Q: The target is a Schlafen AlbA-2 domain-containing protein: MNIFQMEKKMPALIKELIQLNEGKTLEFKRDLSSPKNFLKTLVAFANSAGGRLVFGVEDKTQAIVGIENPLDEEERLCNIISDSIEPRLVPNIEMTTIEEKTLFIVEVF

The starting design is a 76-residue minibinder: SLRELLEKIQEVLDAVKDNPELRREAEELVRAAMDEYDRDVEAAGGGEVSPRERERLAFRAGLKLYNRLRRVAARL

Structure prediction before any mutation:
Amino acid sequence: MNIFQMEKKMPALIKELIQLNEGKTLEFKRDLSSPKNFLKTLVAFANSAGGRLVFGVEDKTQAIVGIENPLDEEERLCNIISDSIEPRLVPNIEMTTIEEKTLFIVEVF
Amino acid sequence: SLRELLEKIQEVLDAVKDNPELRREAEELVRAAMDEYDRDVEAAGGGEVSPRERERLAFRAGLKLYNRLRRVAARL
């Protein structure tokens, strides 16, 4: 076991997303509290080369804070998207756990 | 669009169709989504629900179905 293996924990997923999406649109949101703003982001992704929006990460610090009540909040996210976006987008929504915190990764390509 | 969503759903169903375990799980998810749609339409007024509202409810159930199916297919 070496230092590279020990440092490849759940935070490595976030680092890989940043590295792979550098130059493409990758945005972080702490939670679902600003539907107007994240819907604008998803529409912008749909009108461009696409992007990823990750919920449960503090934008300025990139700290993983997670989403509370993730099953309820995923349903709320789907309802916001299906009720509000015109034309109706079909994003991929992943739910993943890092350091016992649940994140949503929303992809529009 | 609802058409785009249904096409994506079909693509995932096609991807798992030759794996009997995953196919069974996918079929159960489809049945659950159809049941959800039916319940949502009834709760919204049944026969009084407009075509536009029916489409919205179909998209709502379908978006959840699509993402759940993708999780099944990720196990290939």
């Amino acid at each position: 076991m070496n230092i590279f293996q020990m440092e490849k924990k759940m935070p490595a997923l976030i680092k890989e997303l940043i590295q792979l999406n550098e130059g493409k649109t990758l945005e972080f949101k702490r939670d679902l509290s600003s539907p107007k703003n994240f819907l604008k982001t998803l529409v912008a992704f749909a009108n461009s080369a696409g992007g990823r929006l990750v919920f449960g990460v503090e934008d300025k610090t990139q700290a993983i804070v997670g989403i509370e009540n993730p099953l309820d909040e995923e349903e709320r996210l789907c309802n916001i998207i299906s009720d509000s976006i015109e034309p109706r987008l079909v994003p991929n929504i992943e739910m993943t756990t890092i350091e016992e915190k649940t994140l949503f990764i929303v992809e529009v390509f | 669009s609802l058409r785009e969503l249904l096409e994506k759903i079909q693509e995932v169903l096609d991807a798992v169709k030759d794996n009997p375990e995953l196919r069974r799980e996918a079929e159960e998810l489809v049945r659950a989504a159809m049941d959800e749609y039916d319940r949502d339409v009834e709760a919204a007024g049944g026969g009084e629900v407009s075509p536009r509202e029916r489409e919205r409810l179909a998209f709502r159930a379908g978006l959840k179905l699509y993402n759940r199916l993708r999780r099944v297919a990720a196990r290939l």

Where do they meet?

A: The site spans a target helix, including Glu74 through Asp83, a loop from Arg88 to Pro91, and the strand that follows. The binder's third helix supplies most contacts, with Phe59, Leu63 and Tyr66 in the middle and basic residues pairing with the target's acidic ones around them. Its first helix rests against target Val90. Every structure here is a computed model, and every binding outcome is predicted from those models rather than measured.

Q: The first round is Y66E. Binder Tyr66 lies against target Val90 and hydrogen-bonds to Asn92. Is this mutation an upgrade over the starting design?

A: No, it's a predicted downgrade, and the variant has no reliable placement on the target. Glutamate probably cannot replace a ring that covers a nonpolar valine while offering a hydroxyl to a polar neighbor.

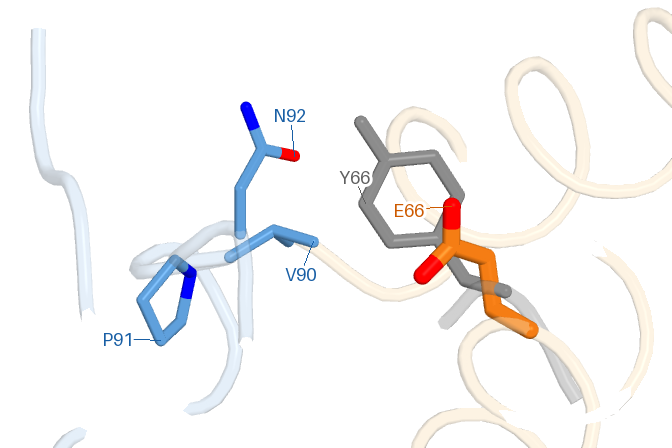
Y66E beside target Val90, Pro91 and Asn92, with the old side chain gray, the new one orange and target residues blue. Here and below, any dashes link polar atoms that lie close in one sampled model; the description keeps to bonds found in a majority of the models.

Q: Binder Phe59 touches target Ser82, Arg88 and Val90, while binder Arg70 touches target Asn92 and forms a salt bridge with Glu94. Does F59Q with R70T outperform the running best?

A: No, it's predicted to underperform, with no dependable bound arrangement. Losing either the ring or the charge pair could be responsible.

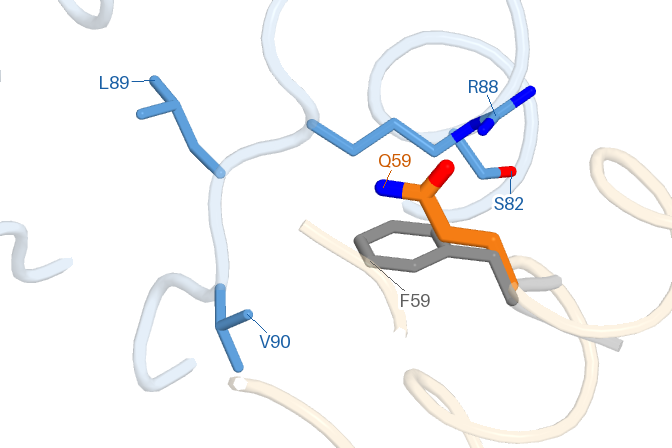
F59Q, overlaid on the earlier pose, near target Ser82, Arg88, Leu89 and Val90.

Q: Binder Arg60 hydrogen-bonds to target Asn79 and touches Ser82. How would R60H change the interaction alongside Y66D, which replaces the tyrosine at target Val90 and Asn92?

A: It's expected to weaken it, and the binder's position becomes uncertain. A second acidic replacement for Tyr66 fits a need for the ring, though R60H may contribute.

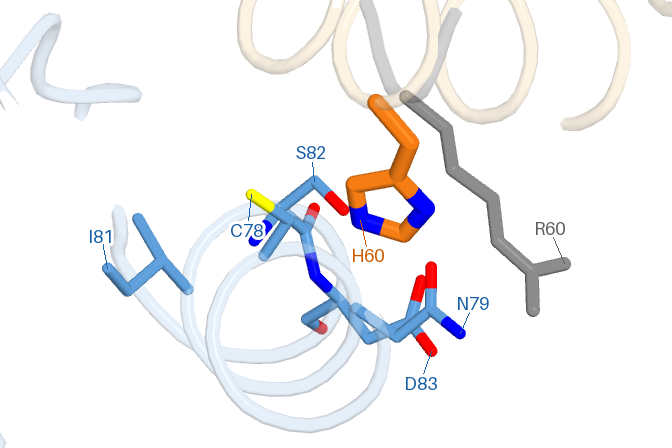
R60H, overlaid on the earlier pose, near target Cys78, Asn79, Ile81, Ser82 and Asp83.

Q: R60H with R70T replaces the arginines contacting target Asn79 and Ser82, and Asn92 and Glu94, respectively. Does that compromise recognition?

A: Yes, predicted recognition suffers, and no convincing complex emerges. Giving up positive charge plausibly hurts against this acidic site, but neither mutation can be singled out.

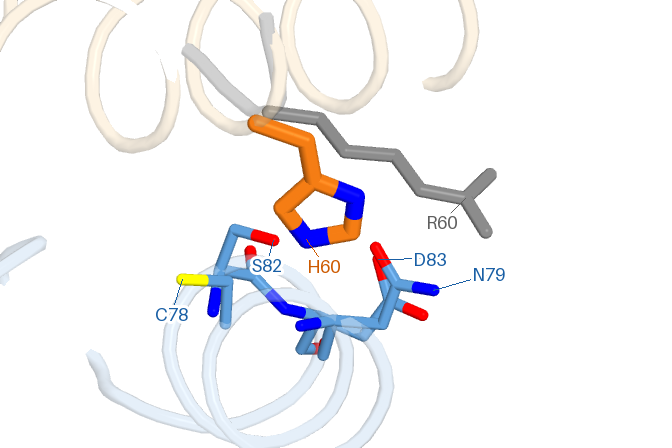
R60H, superimposed on the earlier pose, beside target Cys78, Asn79, Ser82 and Asp83.

Q: Is R60M alone, at that contact with target Asn79 and Ser82, an upgrade?

A: No, it's modelled as a downgrade, again without a trustworthy pose. Methionine is long and flexible but uncharged, so arginine's polar, positive tip probably matters here. The starting design remains the running best.

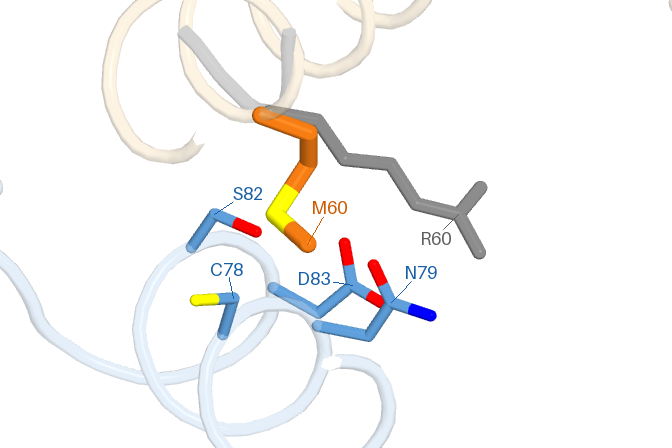
R60M, overlaid on the earlier pose, near target Cys78, Asn79, Ser82 and Asp83.

Q: Binder Asn19, in a loop, has no lasting target contact. Binder Asn67 touches target Ile93 and hydrogen-bonds to the backbone of Pro91 and Ile93. Does N19D with N67T outperform the running best?

A: Yes, by a large predicted margin, and both mutations carry forward. Thr67 nestles against target Glu74, Cys78 and Ile93. Binder Arg60 trades its hydrogen bond to target Asn79 for a salt bridge with Asp83, binder Lys64 reaches target Asn79, and binder Arg68 pairs with target Glu75. The compact threonine may let the helices fit together better, although its effect isn't separated from that of Asp19, which stays off the interface.

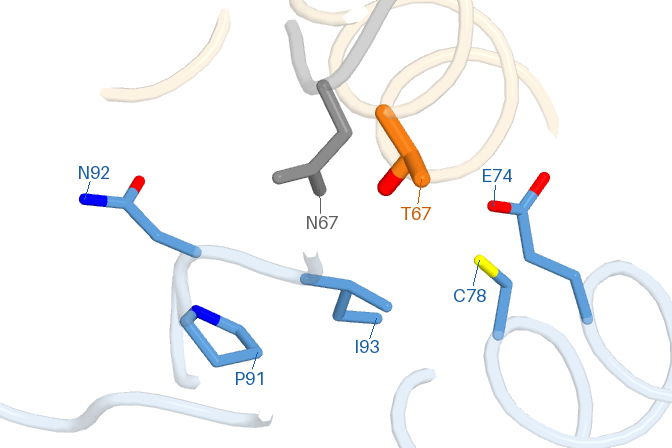
N67T among target Glu74, Cys78, Pro91, Asn92 and Ile93.

Q: Asp35, in the binder's second helix, makes no regular contact with the target. How would D35E change the interaction?

A: It likely wouldn't: the prediction is about level, so Asp35 stays. Glutamate keeps the charge and doesn't engage the target either.

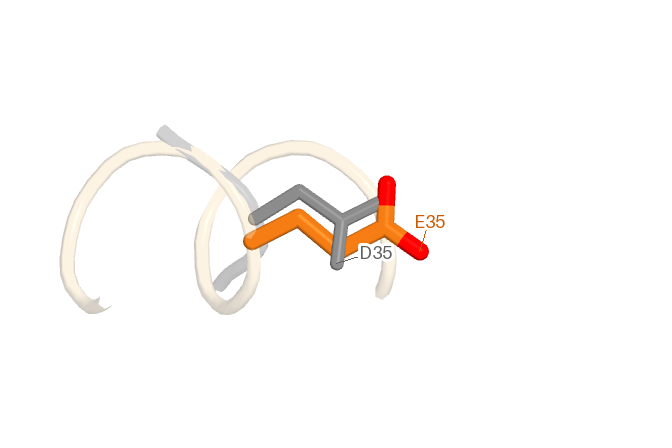
D35E, with no target residue close enough to draw.

Q: M34Q changes a second-helix residue off the interface, and F59H changes the ring against target Ser82, Arg88 and Val90. Do they compromise recognition?

A: No, predicted recognition improves, and this becomes the running best. His59 still touches target Ser82 and Arg88, hydrogen-bonds to Ser82 through both side chain and backbone, and bonds to the backbone of Leu89. Its Val90 contact goes, as does binder Thr67's with target Cys78. A polar ring seems to suit these polar partners, though Gln34 could contribute without touching the target.

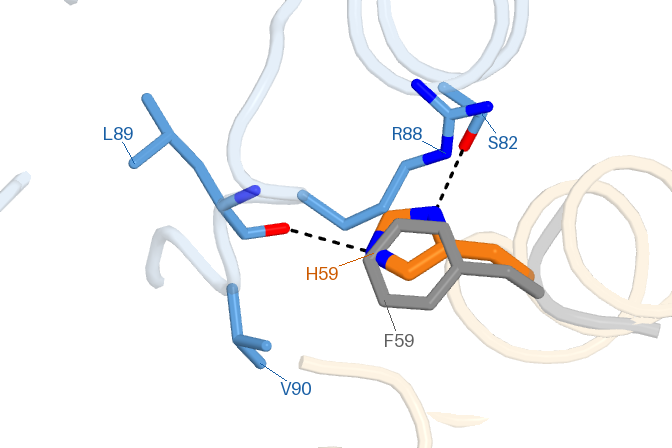
F59H beside target Ser82, Arg88, Leu89 and Val90.

Q: Binder Leu22, also in the second helix, lies outside the interface. Is L22V an upgrade?

A: No, it's a sideways move in the predictions and isn't kept. Valine makes no lasting target contact either, and the fold presumably tolerates the smaller side chain.

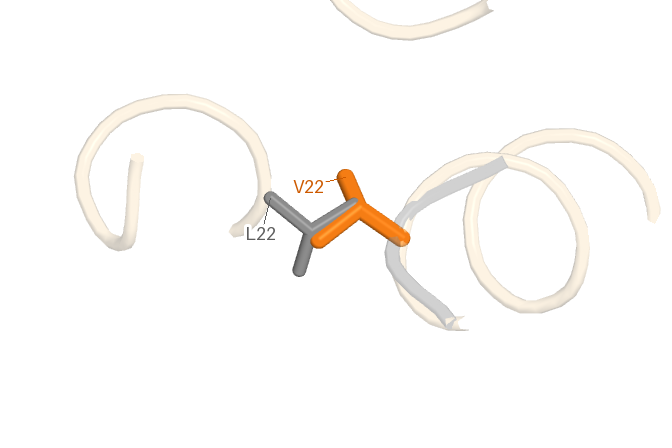
L22V, with no target residue within drawing range.

Q: Binder His59 bonds to target Ser82 and Leu89, and binder Arg70 meets target Asn92 and Glu94. Does H59Y with R70K outperform the running best?

A: No, it's predicted to fall far behind. Tyr59 keeps the bond to Leu89 but loses those to Ser82. Lys70 hydrogen-bonds to Asn92 without bridging to Glu94. Binder Tyr66 also loses its Asn92 bond, and binder Arg56 leaves target Arg88. Both swaps look conservative, so exact reach and geometry probably matter at one or both positions.

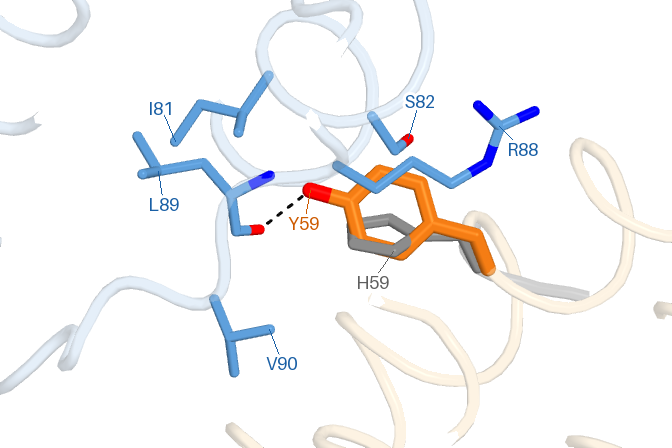
H59Y near target Ile81, Ser82, Arg88, Leu89 and Val90.

Q: Binder Ser1 makes a backbone-to-backbone hydrogen bond with target Arg88, and binder Leu63 sits against target Cys78 and Ile81. How would S1T with L63K change the interaction?

A: It's expected to weaken it greatly, leaving no credible bound position. A charge on that nonpolar patch is the likelier cause, though this round doesn't isolate it.

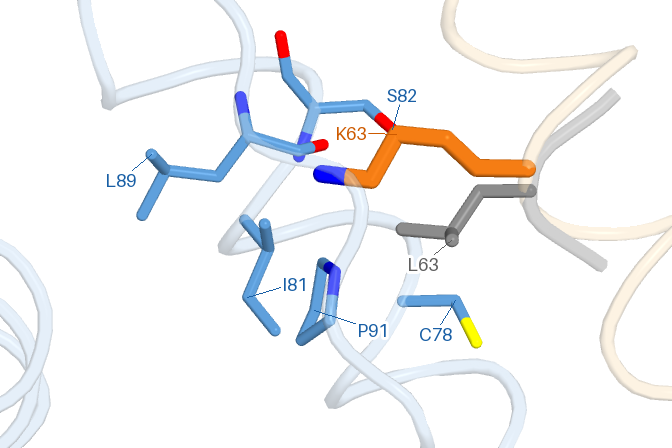
L63K, overlaid on the earlier pose, near target Cys78, Ile81, Ser82, Leu89 and Pro91.

Q: Does S1H alone, at the backbone bond to target Arg88, compromise recognition?

A: Yes, the model has it compromised. His1 holds no consistent contact with the target, perhaps because its bulk displaces the end of the chain.

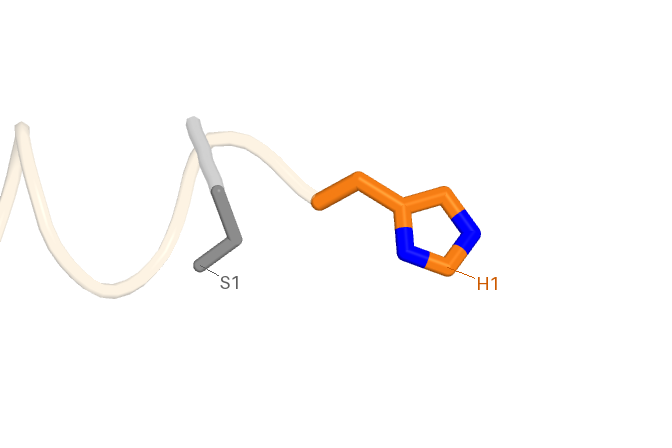
S1H, with the old binder overlaid on the new pose and no target residue close enough to draw.

Q: Leu6, in the binder's first helix, has no persistent target contact. Is L6F an upgrade?

A: Yes, it's a predicted upgrade and joins the running best. Phe6 is off the interface too, so contacts don't explain the gain. Better packing within the binder is one possibility.

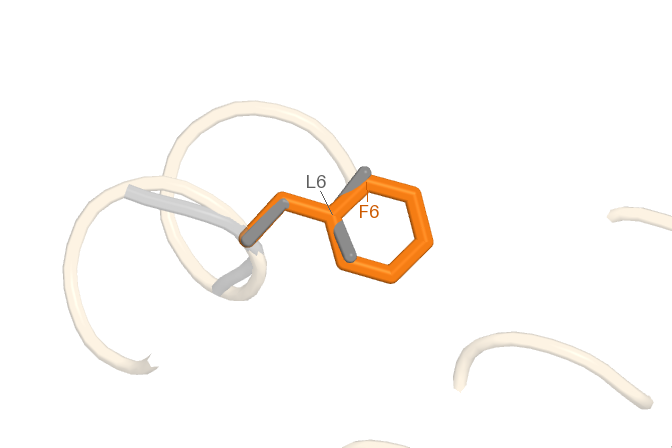
L6F, with no target residue near enough to show.

Q: Binder Arg52 sits near the similarly charged target Arg88, while binder His59 bonds to target Ser82 and Leu89. Does R52N with H59Y outperform the running best?

A: No, its computed binding is weaker. Asn52 only grazes Arg88, and Tyr59 again keeps the Leu89 bond but lacks those to Ser82. Binder Glu55 gains a salt bridge with Arg88, and binder Lys64 and Thr67 settle against target Asn79 and Cys78, respectively. Binder Arg56 and Arg60 lose their packing against Arg88 and Asn79. Relieving the repulsion may be too little to offset losing histidine.

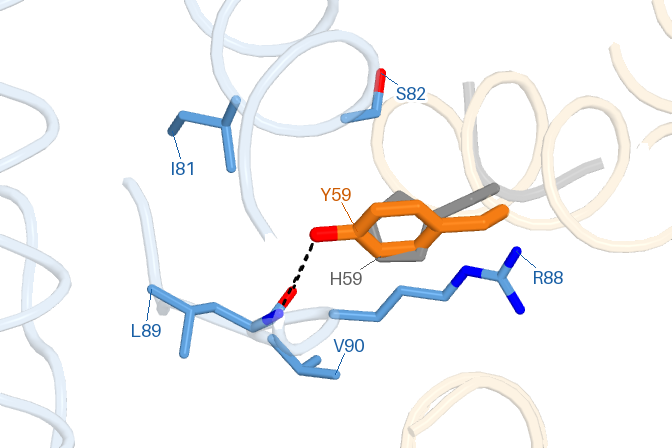
H59Y beside target Ile81, Ser82, Arg88, Leu89 and Val90.

Q: Binder Thr67 touches target Glu74 and Ile93. How would T67Q change the interaction together with H59F, which replaces the histidine bonded to target Ser82 and Leu89?

A: It's predicted to weaken it sharply. Phe59 touches target Ser82, Arg88 and Val90 without hydrogen bonds, and Gln67 bonds to the backbone of target Pro91 and Ile93, much as in the starting design. The binder shifts, and its Arg56 loses contact with Arg88. Those backbone bonds may come at the cost of a poorer overall fit.

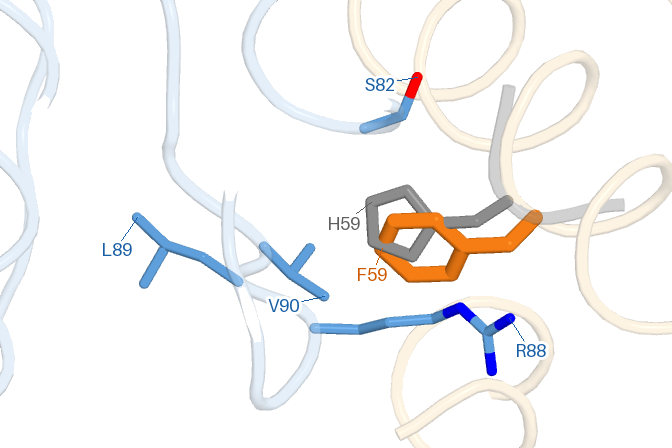
H59F near target Ser82, Arg88, Leu89 and Val90.

Q: Does L63F, where the binder's leucine meets target Cys78 and Ile81, compromise recognition?

A: Yes, severely in the prediction, which finds no reliable pose. Phenylalanine is still nonpolar, so this spot probably selects for size and shape as well.

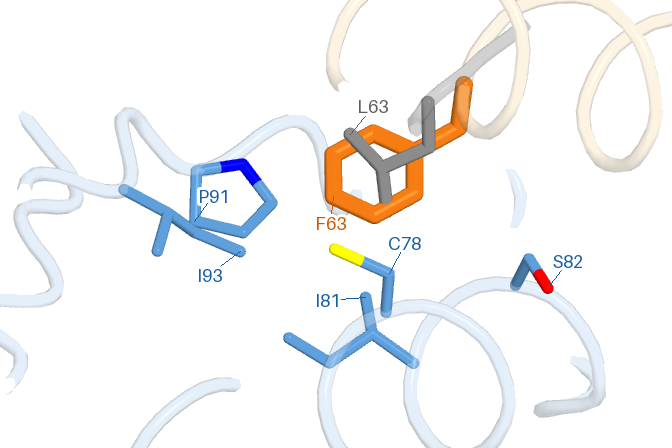
L63F among target Cys78, Ile81, Ser82, Pro91 and Ile93.

Q: Binder Lys64 touches target Glu75 and Cys78 and hydrogen-bonds to Asn79, while binder Arg68 pairs with Glu75. Is K64S with R68M an upgrade?

A: No, it's a large predicted downgrade, with the bound arrangement unresolved. Removing both positive charges likely leaves target Glu75 without a partner, though each mutation's share is unknown.

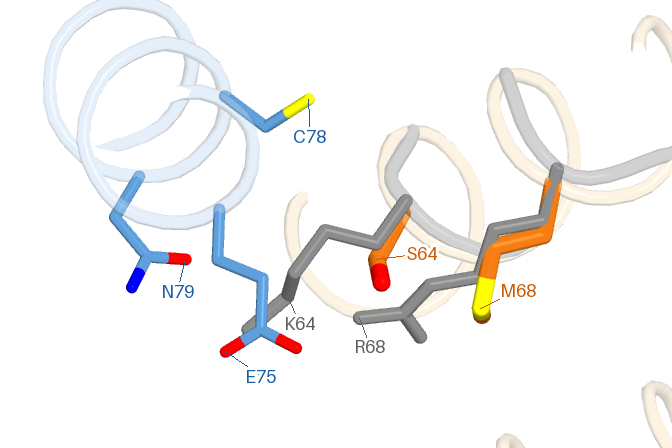
K64S and R68M, overlaid on the earlier pose, near target Glu75, Cys78 and Asn79.

Q: H59E with R70N replaces the histidine at target Ser82, Arg88 and Leu89 and the arginine at target Asn92 and Glu94. Does it outperform the running best?

A: No, it's predicted to do far worse and can't be placed with confidence. Glutamate probably cannot reproduce histidine's hydrogen bonds, and asparagine cannot form the salt bridge.

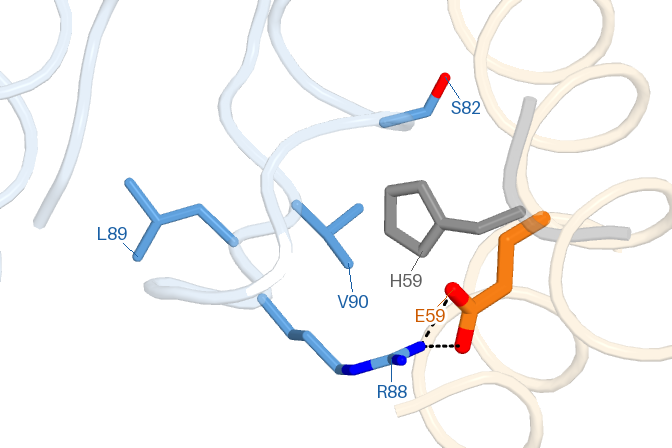
H59E beside target Ser82, Arg88, Leu89 and Val90.

Q: Binder Lys8, in the first helix, leans on target Val90. How would K8E change the interaction?

A: It's expected to weaken it substantially. Glu8 makes no lasting contact, binder Glu4 leaves Val90, binder Arg56 leaves target Arg88, and binder His59 loses its backbone bond to target Ser82. Lysine's long hydrocarbon stem may help seat this helix, and a glutamate could also repel nearby Glu4.

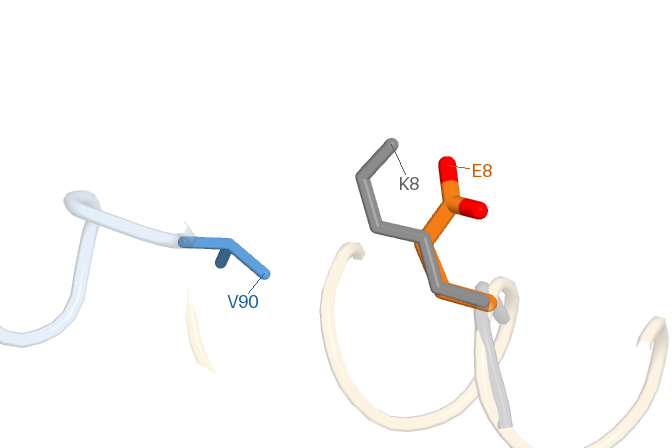
K8E beside target Val90.

Q: Which design is best overall?

A: The one carrying L6F, N19D, M34Q, F59H and N67T: SLRELFEKIQEVLDAVKDDPELRREAEELVRAAQDEYDRDVEAAGGGEVSPRERERLAHRAGLKLYTRLRRVAARL

It is predicted to bind far better than the start, and its interface is modelled with confidence.

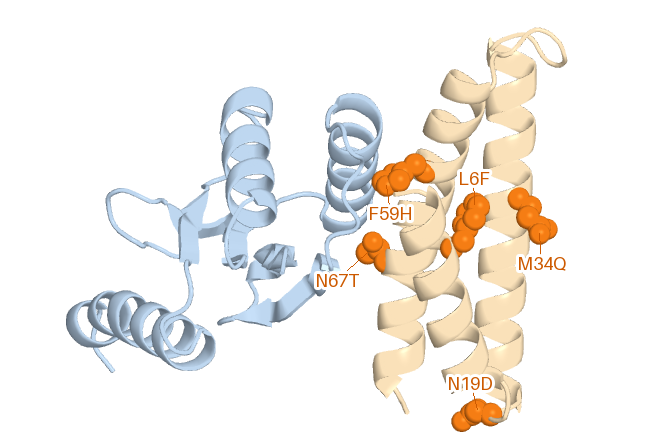
The whole final complex, with the target pale blue, the binder pale orange and side chains that differ from the start as orange spheres.

Q: What does this target want from a binder?

A: The predictions favor a helix with a closely fitted center: Leu63 against target Cys78 and Ile81, and Tyr66 across target Val90 and Asn92. They also favor a small polar ring, His59, for target Ser82 and Leu89, and a compact Thr67 at target Glu74 and Ile93, although each arrives with a second mutation.

Around that center, they favor long, positive side chains: binder Arg56 and Arg60 for target Asp83, Lys64 and Arg68 for target Glu75, Arg70 for target Glu94, and Arg71 for target Glu74. Binder Ser1 and Lys8 appear to secure the target's loop, while Phe6 seems to help indirectly.

They disfavor acidic residues at binder positions 8 and 66, a charge or bulky ring at 63, larger rings at 59, and stripping positive charges that face the target's acids. Several of those warnings rest on paired mutations, so they are firmest where a single change supports them.